The target was a FAS1-like dehydratase domain-containing protein from bacterium TMED217.

Target sequence: MLNRNLIGKVYKPLTFKITGQRLKIFAKATGQTDPIYFDHEAAIMQGHKGIMCPPTFLIVVGMEQKKPFQFLEDLEIKIERILHAGQEFNYEEIVYEGDKLVMETKIIDMYDKKEGALQFCVLQTKFKNQNSIHVATLENTIVVR

Starting minibinder sequence: MSKDLLVVLAADPLSKDVVVVPVKDPDDPDEVRVVVPGPRGRPVTVTLYKNGRIKIEFDTDNL

The predicted pose of the binder on its target:
């Protein structure tokens, strides 16, 4: 059984700088074709501040940090026992090239299925930009078997 | 509305496998729901909401 006393634990905030090069690489690798992900002037022409973050890019931001799995040590589980059960994105503001994000992760829920054979943990990550504006909230549900 | 591609991470955080889910043109103004083959043979349900919320669910019934 997962330690339910960890519900509400907040991890140390991490920072990530959004570069146009990284956005373009992700957009190309995922097959995006809209010029707003590749061409600064095209993005400006459509009313954007610059090249914008493509959908789902923010899920990988945490994975590129040195310690993306600090919660595993607290849960006392090996990464090999973990599968993704859900991913959720709530966007509040557009993220552009040049933005500096602060992200903060919190354990918000734990539950089980199959009479405890499957244990679930819900992690919420909130993102703020350099102006302290809330830009997105992600929820990631993991299942331990 | 513009077609977007979603990146669904592999069902296993040790794997670098990704699934790219094309969004078909929405006919429903409130939400679009798509079920696709997912990583490791686990079906993935993607729900796109009018307010910009994206929900991705991996099948756990056969774990």
């Amino acid at each position: 059984m997962l330690n339910r006393n960890l519900i509400g634990k907040v991890y140390k905030p991490l920072t990530f700088k959004i570069t146009g090069q990284r956005l373009k690489i992700f957009a190309k690798a995922t097959g995006q074709t809209d010029p707003i992900y590749f061409d600064h002037e095209a993005a400006i022409m459509q009313g954007h501040k610059g090249i914008m973050c493509p959908p789902t890019f923010l899920i990988v931001v945490g994975m590129e940090q040195k310690k993306p799995f600090q919660f595993l040590e607290d849960l006392e589980i090996k990464i090999e026992r973990i599968l993704h059960a859900g991913q959720e994105f709530n966007y509040e503001e557009i993220v552009y090239e040049g933005d500096k994000l602060v992200m903060e992760t919190k354990i918000i829920d734990m539950y089980d299925k199959k009479e405890g054979a499957l244990q679930f943990c819900v992690l919420q990550t909130k993102f703020k930009n350099q102006n302290s504006i809330h830009v997105a909230t992600l929820e990631n549900t993991i299942v331990v078997r | 509305m513009s077609k977007d591609l979603l990146v669904v991470l592999a069902a296993d955080p040790l794997s670098k496998d990704v699934v790219v889910v094309p969004v078909k043109d929405p006919d429903d103004p409130d939400e679009v729901r798509v079920v696709v083959p997912g990583p490791r043979g686990r079906p993935v349900t993607v729900t796109l909401y009018k307010n910009g919320r994206i929900k991705i669910e991996f099948d756990t019934d056969n774990l």

All structures and effects on binding described here were computed, and none was measured in a laboratory.

## Step 1: Position 8

Val8→Pro had a negative predicted consequence for complex formation. Val8, in the binder's first strand, had only grazed target Gln87, and the variant could not be placed reliably on the target. Proline lacks a backbone NH and fits poorly in strands, so it may have distorted this one. The starting design remained the parent sequence.

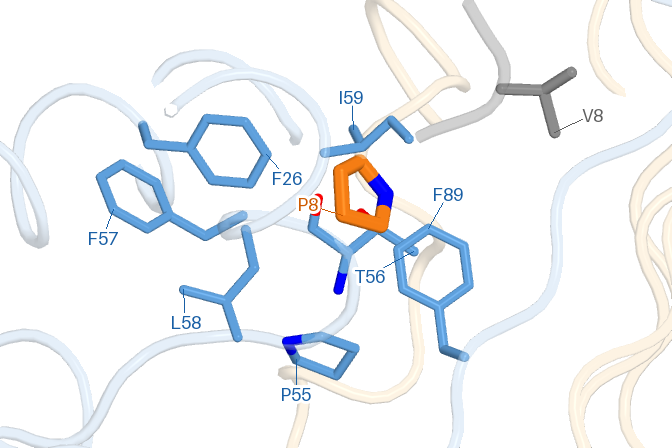
Val8→Pro overlaid on the earlier pose near target Phe26, Pro55 and Thr56, with the old side chain gray, the new one orange and target residues blue. Only one of the repeated predictions is pictured each time, with dashes for its possible hydrogen bonds; the text follows the consensus of the predictions, so the two can differ.

## Step 2: Positions 10, 40 and 58

As a result of Ala10→Glu + Arg40→Lys + Phe58→His, predicted affinity fell sharply, and the set was dropped. In the binder, Ala10 had brushed target His84, while loop residue Arg40 lay near the like-charged target Arg145. Phe58, in the fifth strand, had rested along the target strand from His84 to Gln87, with a backbone hydrogen bond to Ala85. A smaller, more polar ring might have covered that surface poorly, but without a dependable pose no single substitution could be blamed.

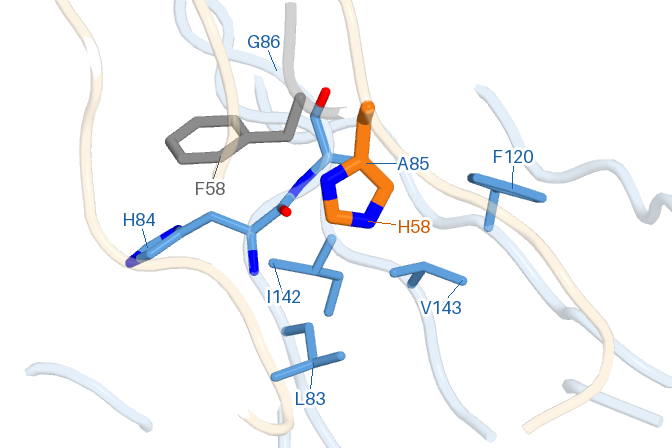
Phe58→His overlaid on the earlier pose near target Leu83, His84, Ala85 and Gly86.

## Step 3: Positions 4 and 7

Asp4→His + Val7→Thr weakened predicted binding and was discarded. Both sites lay in the binder's first strand, where Asp4 had no consistent partner and Val7 only skimmed target Thr56. Threonine resembles valine in shape but is more polar. The variant's placement was uncertain, and the sparse original contacts did not explain the loss.

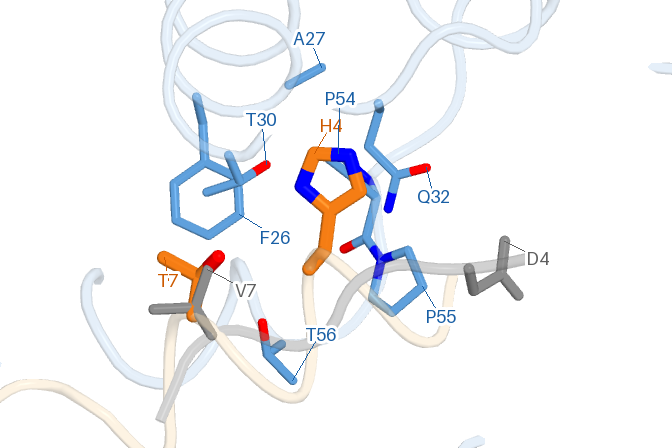
Asp4→His + Val7→Thr overlaid on the earlier pose near target Gln32, Pro55 and Thr56.

## Step 4: Position 58

Modeling suggested that, upon Phe58→Leu, the binder lost much of its affinity. No trustworthy pose emerged, but this substitution came alone, so the loss belonged to position 58. Leucine is hydrophobic too, which implied that the size or flatness of the ring mattered against target His84 through Gln87. The parent sequence kept Phe58.

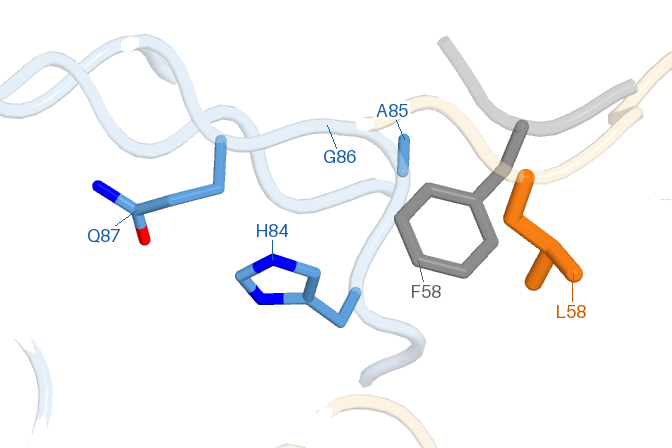
Phe58→Leu beside target His84, Ala85, Gly86 and Gln87.

## Step 5: Positions 5, 11 and 58

For Leu5→Met + Ala11→Arg + Phe58→Pro, the computed consequence was a large loss, with no well-defined complex. In the binder's first strand, Leu5 had lightly touched target Gln32 and Pro55, and Ala11 had brushed His84. Proline at 58 removed both the ring and the NH available for strand pairing with target Ala85. That was a likely cause, although the other substitutions may have contributed. None was retained.

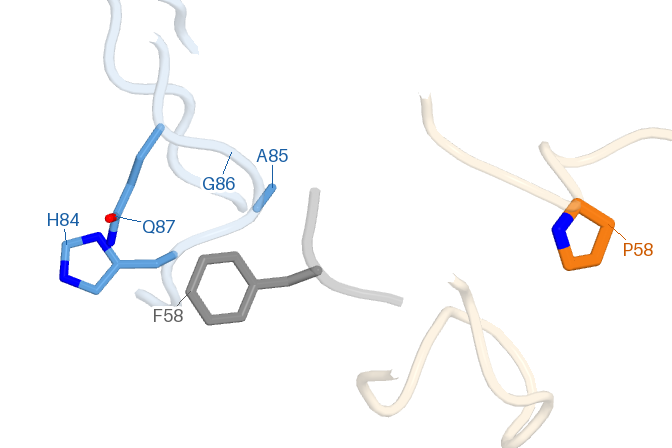
Phe58→Pro overlaid on the earlier pose along target His84 to Gln87.

## Step 6: Positions 62 and 63

With Asn62→Trp + Leu63→Tyr, predicted affinity decreased, and the pair was rejected. At the binder's C-terminus, Asn62 had made marginal contact with target Lys114. Leu63 had nestled against target Leu83, Leu118 and Val143, its backbone hydrogen-bonded to Lys114. Bulky aromatics may have suited this aliphatic patch less well, but the new pose was too uncertain to tell.

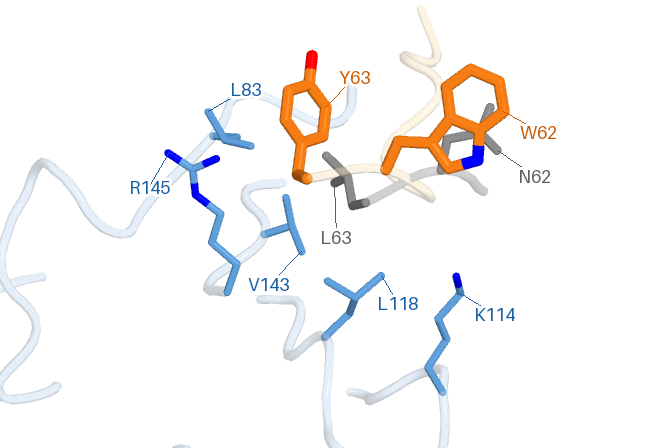
Asn62→Trp + Leu63→Tyr near target Leu83, Lys114, Leu118 and Val143.

## Step 7: Positions 6, 10 and 11

Leu6→Gln + Ala10→Leu + Ala11→Val strengthened predicted binding, and this variant became the parent sequence. Binder Leu6 had skimmed target Pro55 and Thr56, whereas Gln6 lay against Thr30, Gly31 and Gln32, with a backbone hydrogen bond to Gln32. Binder Leu10 reached beyond target His84 to the helical residues Ile59 and Met63, and its backbone bonded to Gln87. Val11 still only grazed His84, and binder Lys16 gained a hydrogen bond to the target Met63 backbone.

The first strand thus appeared better seated, plausibly because glutamine suited a polar loop and leucine covered hydrophobic surface that alanine could not reach. The individual contributions were not separated.

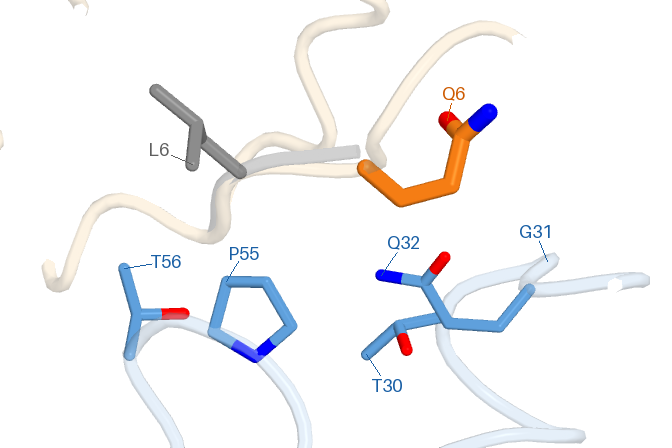
Leu6→Gln near target Thr30, Gly31, Gln32, Pro55 and Thr56.

## Step 8: Position 58

Modeling indicated that Phe58→Leu cost the new parent sequence affinity. Leu58 kept the backbone bond to target Ala85 and touched Leu83 and Ala85, but no longer covered His84, Gly86 or Gln87. Binder Arg42 lost its hold on target Leu83 and His84 and lay near the like-charged Arg145, while the binder's Lys16 bond also disappeared. Strand pairing alone seemed unable to replace the ring, and Phe58 stayed.

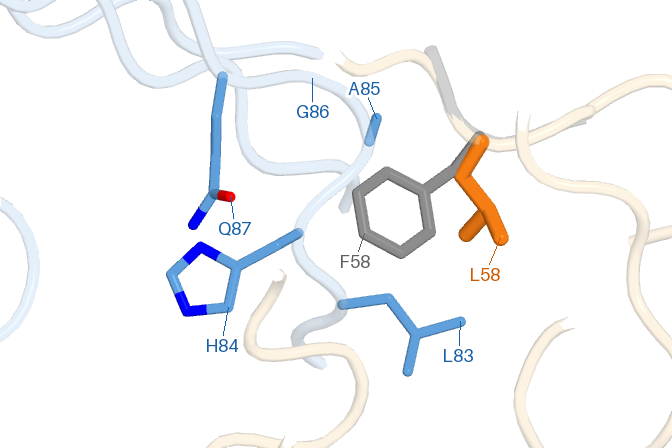
Phe58→Leu along the target strand from Leu83 to Gln87.

## Step 9: Position 9

The predicted consequence of Leu9→Val was a gain, and it was carried forward. Both side chains made only glancing contact with target Gln87, so the contacts offered no explanation. Valine branches at its beta carbon and favors extended backbones, and it may have steadied the binder's first strand.

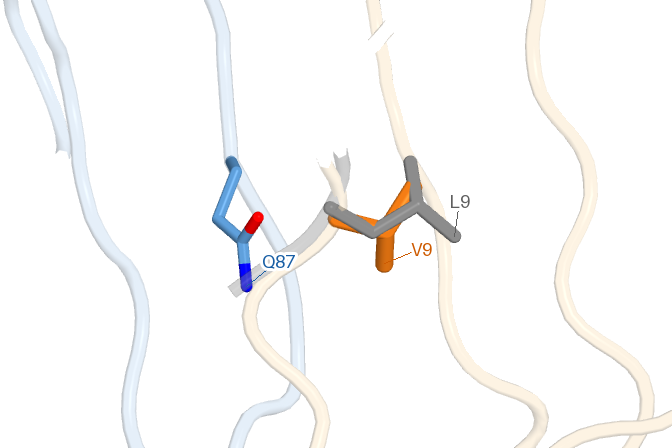
Leu9→Val beside target Gln87.

## Step 10: Positions 9 and 63

As a result of Val9→Leu + Leu63→Tyr, computed affinity dropped steeply, and neither was kept. Binder Leu9 again just brushed target Gln87. Tyr63 still met target Leu83, Leu118 and Val143, but hydrogen-bonded to the His84 backbone instead of to Lys114. Binder Thr60 gained contact with target Ala85, while binder Leu5 lost Pro55 and binder Arg42 lost its bond to His84. Reversing step 9 probably accounted for part of the decline, so the tyrosine's share remained unclear.

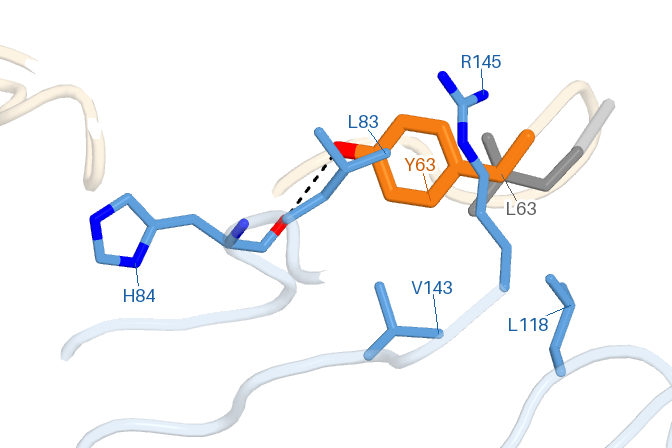
Leu63→Tyr among target Leu83, His84, Leu118 and Val143.

## Step 11: Positions 7 and 55

Val7→Ile + Lys55→Ile improved predicted binding and gave the next parent sequence. Binder Ile7 rested on target Thr56, as Val7 had by this stage. In the binder's fifth strand, Lys55 had only skimmed target Gln87 and Glu88, whereas Ile55 sat against Glu88. Binder Arg53 gained a hydrogen bond to target Asn90, although binder Arg42 lost its bond to His84. Lysine had formed no salt bridge with Glu88, so a strand-favoring side chain may have been more useful than a charge. Neither substitution was tested alone.

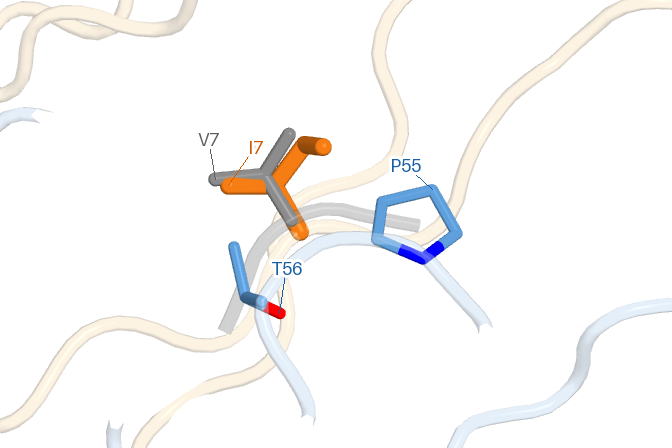
Val7→Ile beside target Pro55 and Thr56.

## Step 12: Positions 11 and 12

Modeling suggested that, upon Val11→Ala + Asp12→Gln, affinity fell a long way, and the pair was set aside. Both residues, at the end of the binder's first strand, had only slight contact with target His84, and the variant had no reliable pose. Those contacts did not explain the loss. Aspartate often stabilizes turns, so Asp12 may have shaped the binder loop that followed.

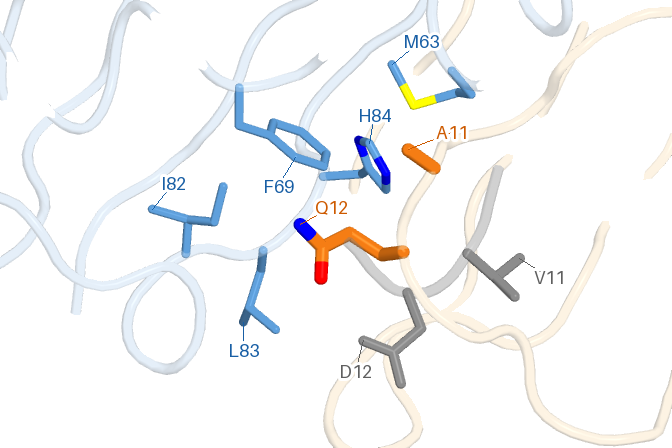
Val11→Ala + Asp12→Gln overlaid on the earlier pose near target Ile82, Leu83 and His84.

## Step 13: Positions 1, 8 and 55

Met1→Gly + Val8→Leu + Ile55→Lys made essentially no difference to predicted complex formation, so the parent sequence stood. Binder position 1 had no steady partner either way. Leu8 preserved what Val8 now did, lying against target Phe26 and Thr30 with a backbone bond to Thr56. Lys55 loosened the contact with target Glu88.

Binder Arg53 lost its bond to target Asn90, binder Ile7 left Thr56, and binder Pro13 left Phe69. Binder Arg42, however, regained target Leu83 and His84, which may have compensated. Isoleucine at 55 was apparently not essential.

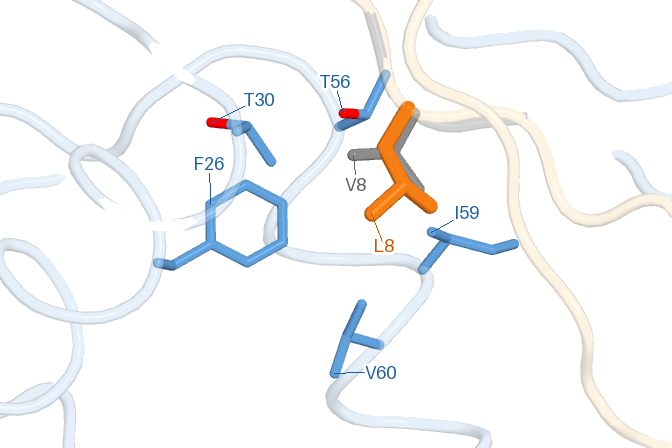
Val8→Leu among target Phe26, Thr30, Thr56, Ile59 and Val60.

## Step 14: Positions 1, 55 and 58

Following Met1→Gly + Ile55→Lys + Phe58→Leu, predicted affinity decreased greatly, and the variant was dropped. Gly1 stayed free, and Lys55 again only grazed target Gln87 and Glu88. Leu58 touched target Leu83, His84 and Ala85 but left Gly86 and Gln87 uncovered. Binder Leu10 lost target Ile59 and Gln87, and binder Arg53 lost its Asn90 bond, while binder Leu63 gained Arg145. Since Gly1 and Lys55 had been tolerated in step 13, Leu58 was the likeliest cause.

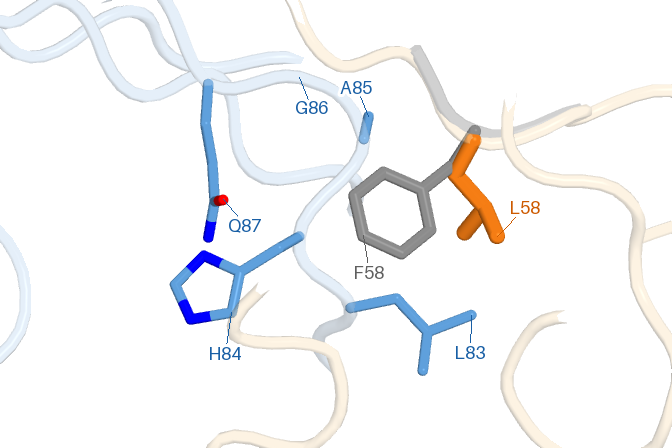
Phe58→Leu near target Leu83, His84, Ala85, Gly86 and Gln87.

## Step 15: Positions 1, 8 and 12

Met1→Gly + Val8→Leu + Asp12→Thr greatly weakened predicted binding and was not adopted. Gly1 remained unengaged. Thr12 sat more closely against target His84 than Asp12 had, and binder Pro13 and Leu14 found new hydrophobic partners. However, Leu8 left target Phe26 and Thr30 and lost the backbone bond to Thr56, while binder Gln6, Ile7 and Leu10 also shed contacts. Because Gly1 and Leu8 had been tolerated in step 13, replacing Asp12 was the likelier reason the first strand loosened.

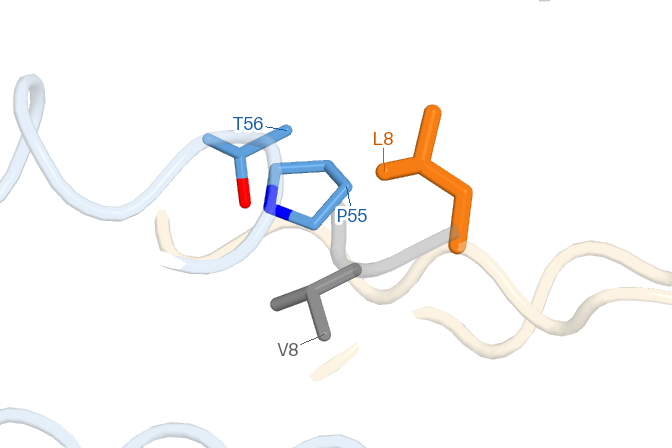
Val8→Leu near target Pro55 and Thr56, with the old binder overlaid on the new pose.

## Step 16: Position 58

In the model, Phe58→Leu on its own caused a large loss of affinity, and the parent sequence was retained. Leu58 kept its contact and backbone bond with target Ala85 but gave up His84, Gly86 and Gln87. Binder Val11 gained a backbone bond to target His84, which evidently did not compensate. Glycine has no side chain, so target Gly86 probably left a flat surface that a ring covered better than leucine.

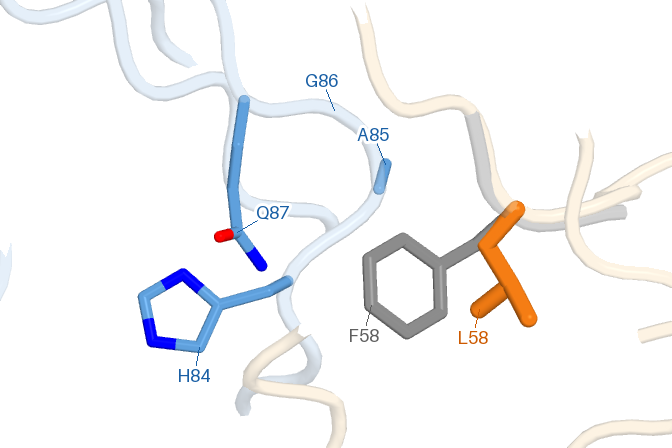
Phe58→Leu against target His84, Ala85, Gly86 and Gln87.

## What the predictions favored

The best design came from step 11 and carried Leu6→Gln + Val7→Ile + Leu9→Val + Ala10→Leu + Ala11→Val + Lys55→Ile. Its predicted binding was far better than that of the starting design, and its interface was modeled with confidence.

Final sequence: MSKDLQIVVLVDPLSKDVVVVPVKDPDDPDEVRVVVPGPRGRPVTVTLYKNGRIIIEFDTDNL

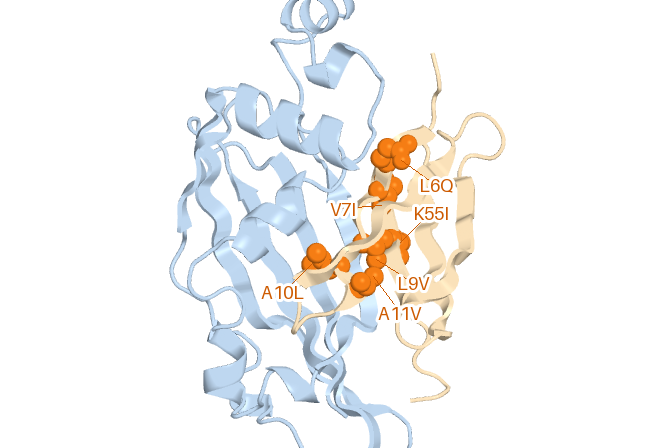
The whole final complex, with the target pale blue, the binder pale orange and side chains that differ from the start as orange spheres.

The predictions favored a binder strand paired with the target's, joining binder Ile54, Ile56 and Phe58 to target Phe89, Gln87 and Ala85. Phenylalanine at 58 was the clearest side-chain preference. Nearby, binder Arg53 supplied a salt bridge to target Glu88, and position 55 accepted isoleucine or lysine.

Along the binder's first strand, the favored combination placed polar Gln6 by the target's Gly31–Gln32 loop, an aliphatic residue at 8 against Phe26 and Thr30, and Leu10 against Ile59 and Met63. Beta-branched residues occupied binder positions 7, 9 and 11, though only Val9 was shown to help on its own. Binder Pro13 met the hydrophobic target residues Phe69, Ile79 and Ile82, and binder Leu63 covered Leu83, Leu118 and Val143.

The predictions argued against proline in either contacting strand and against giving up the ring at binder position 58. Less firmly, since these substitutions always came with others, they also disfavored replacing binder Asp12 or putting tyrosine at 63.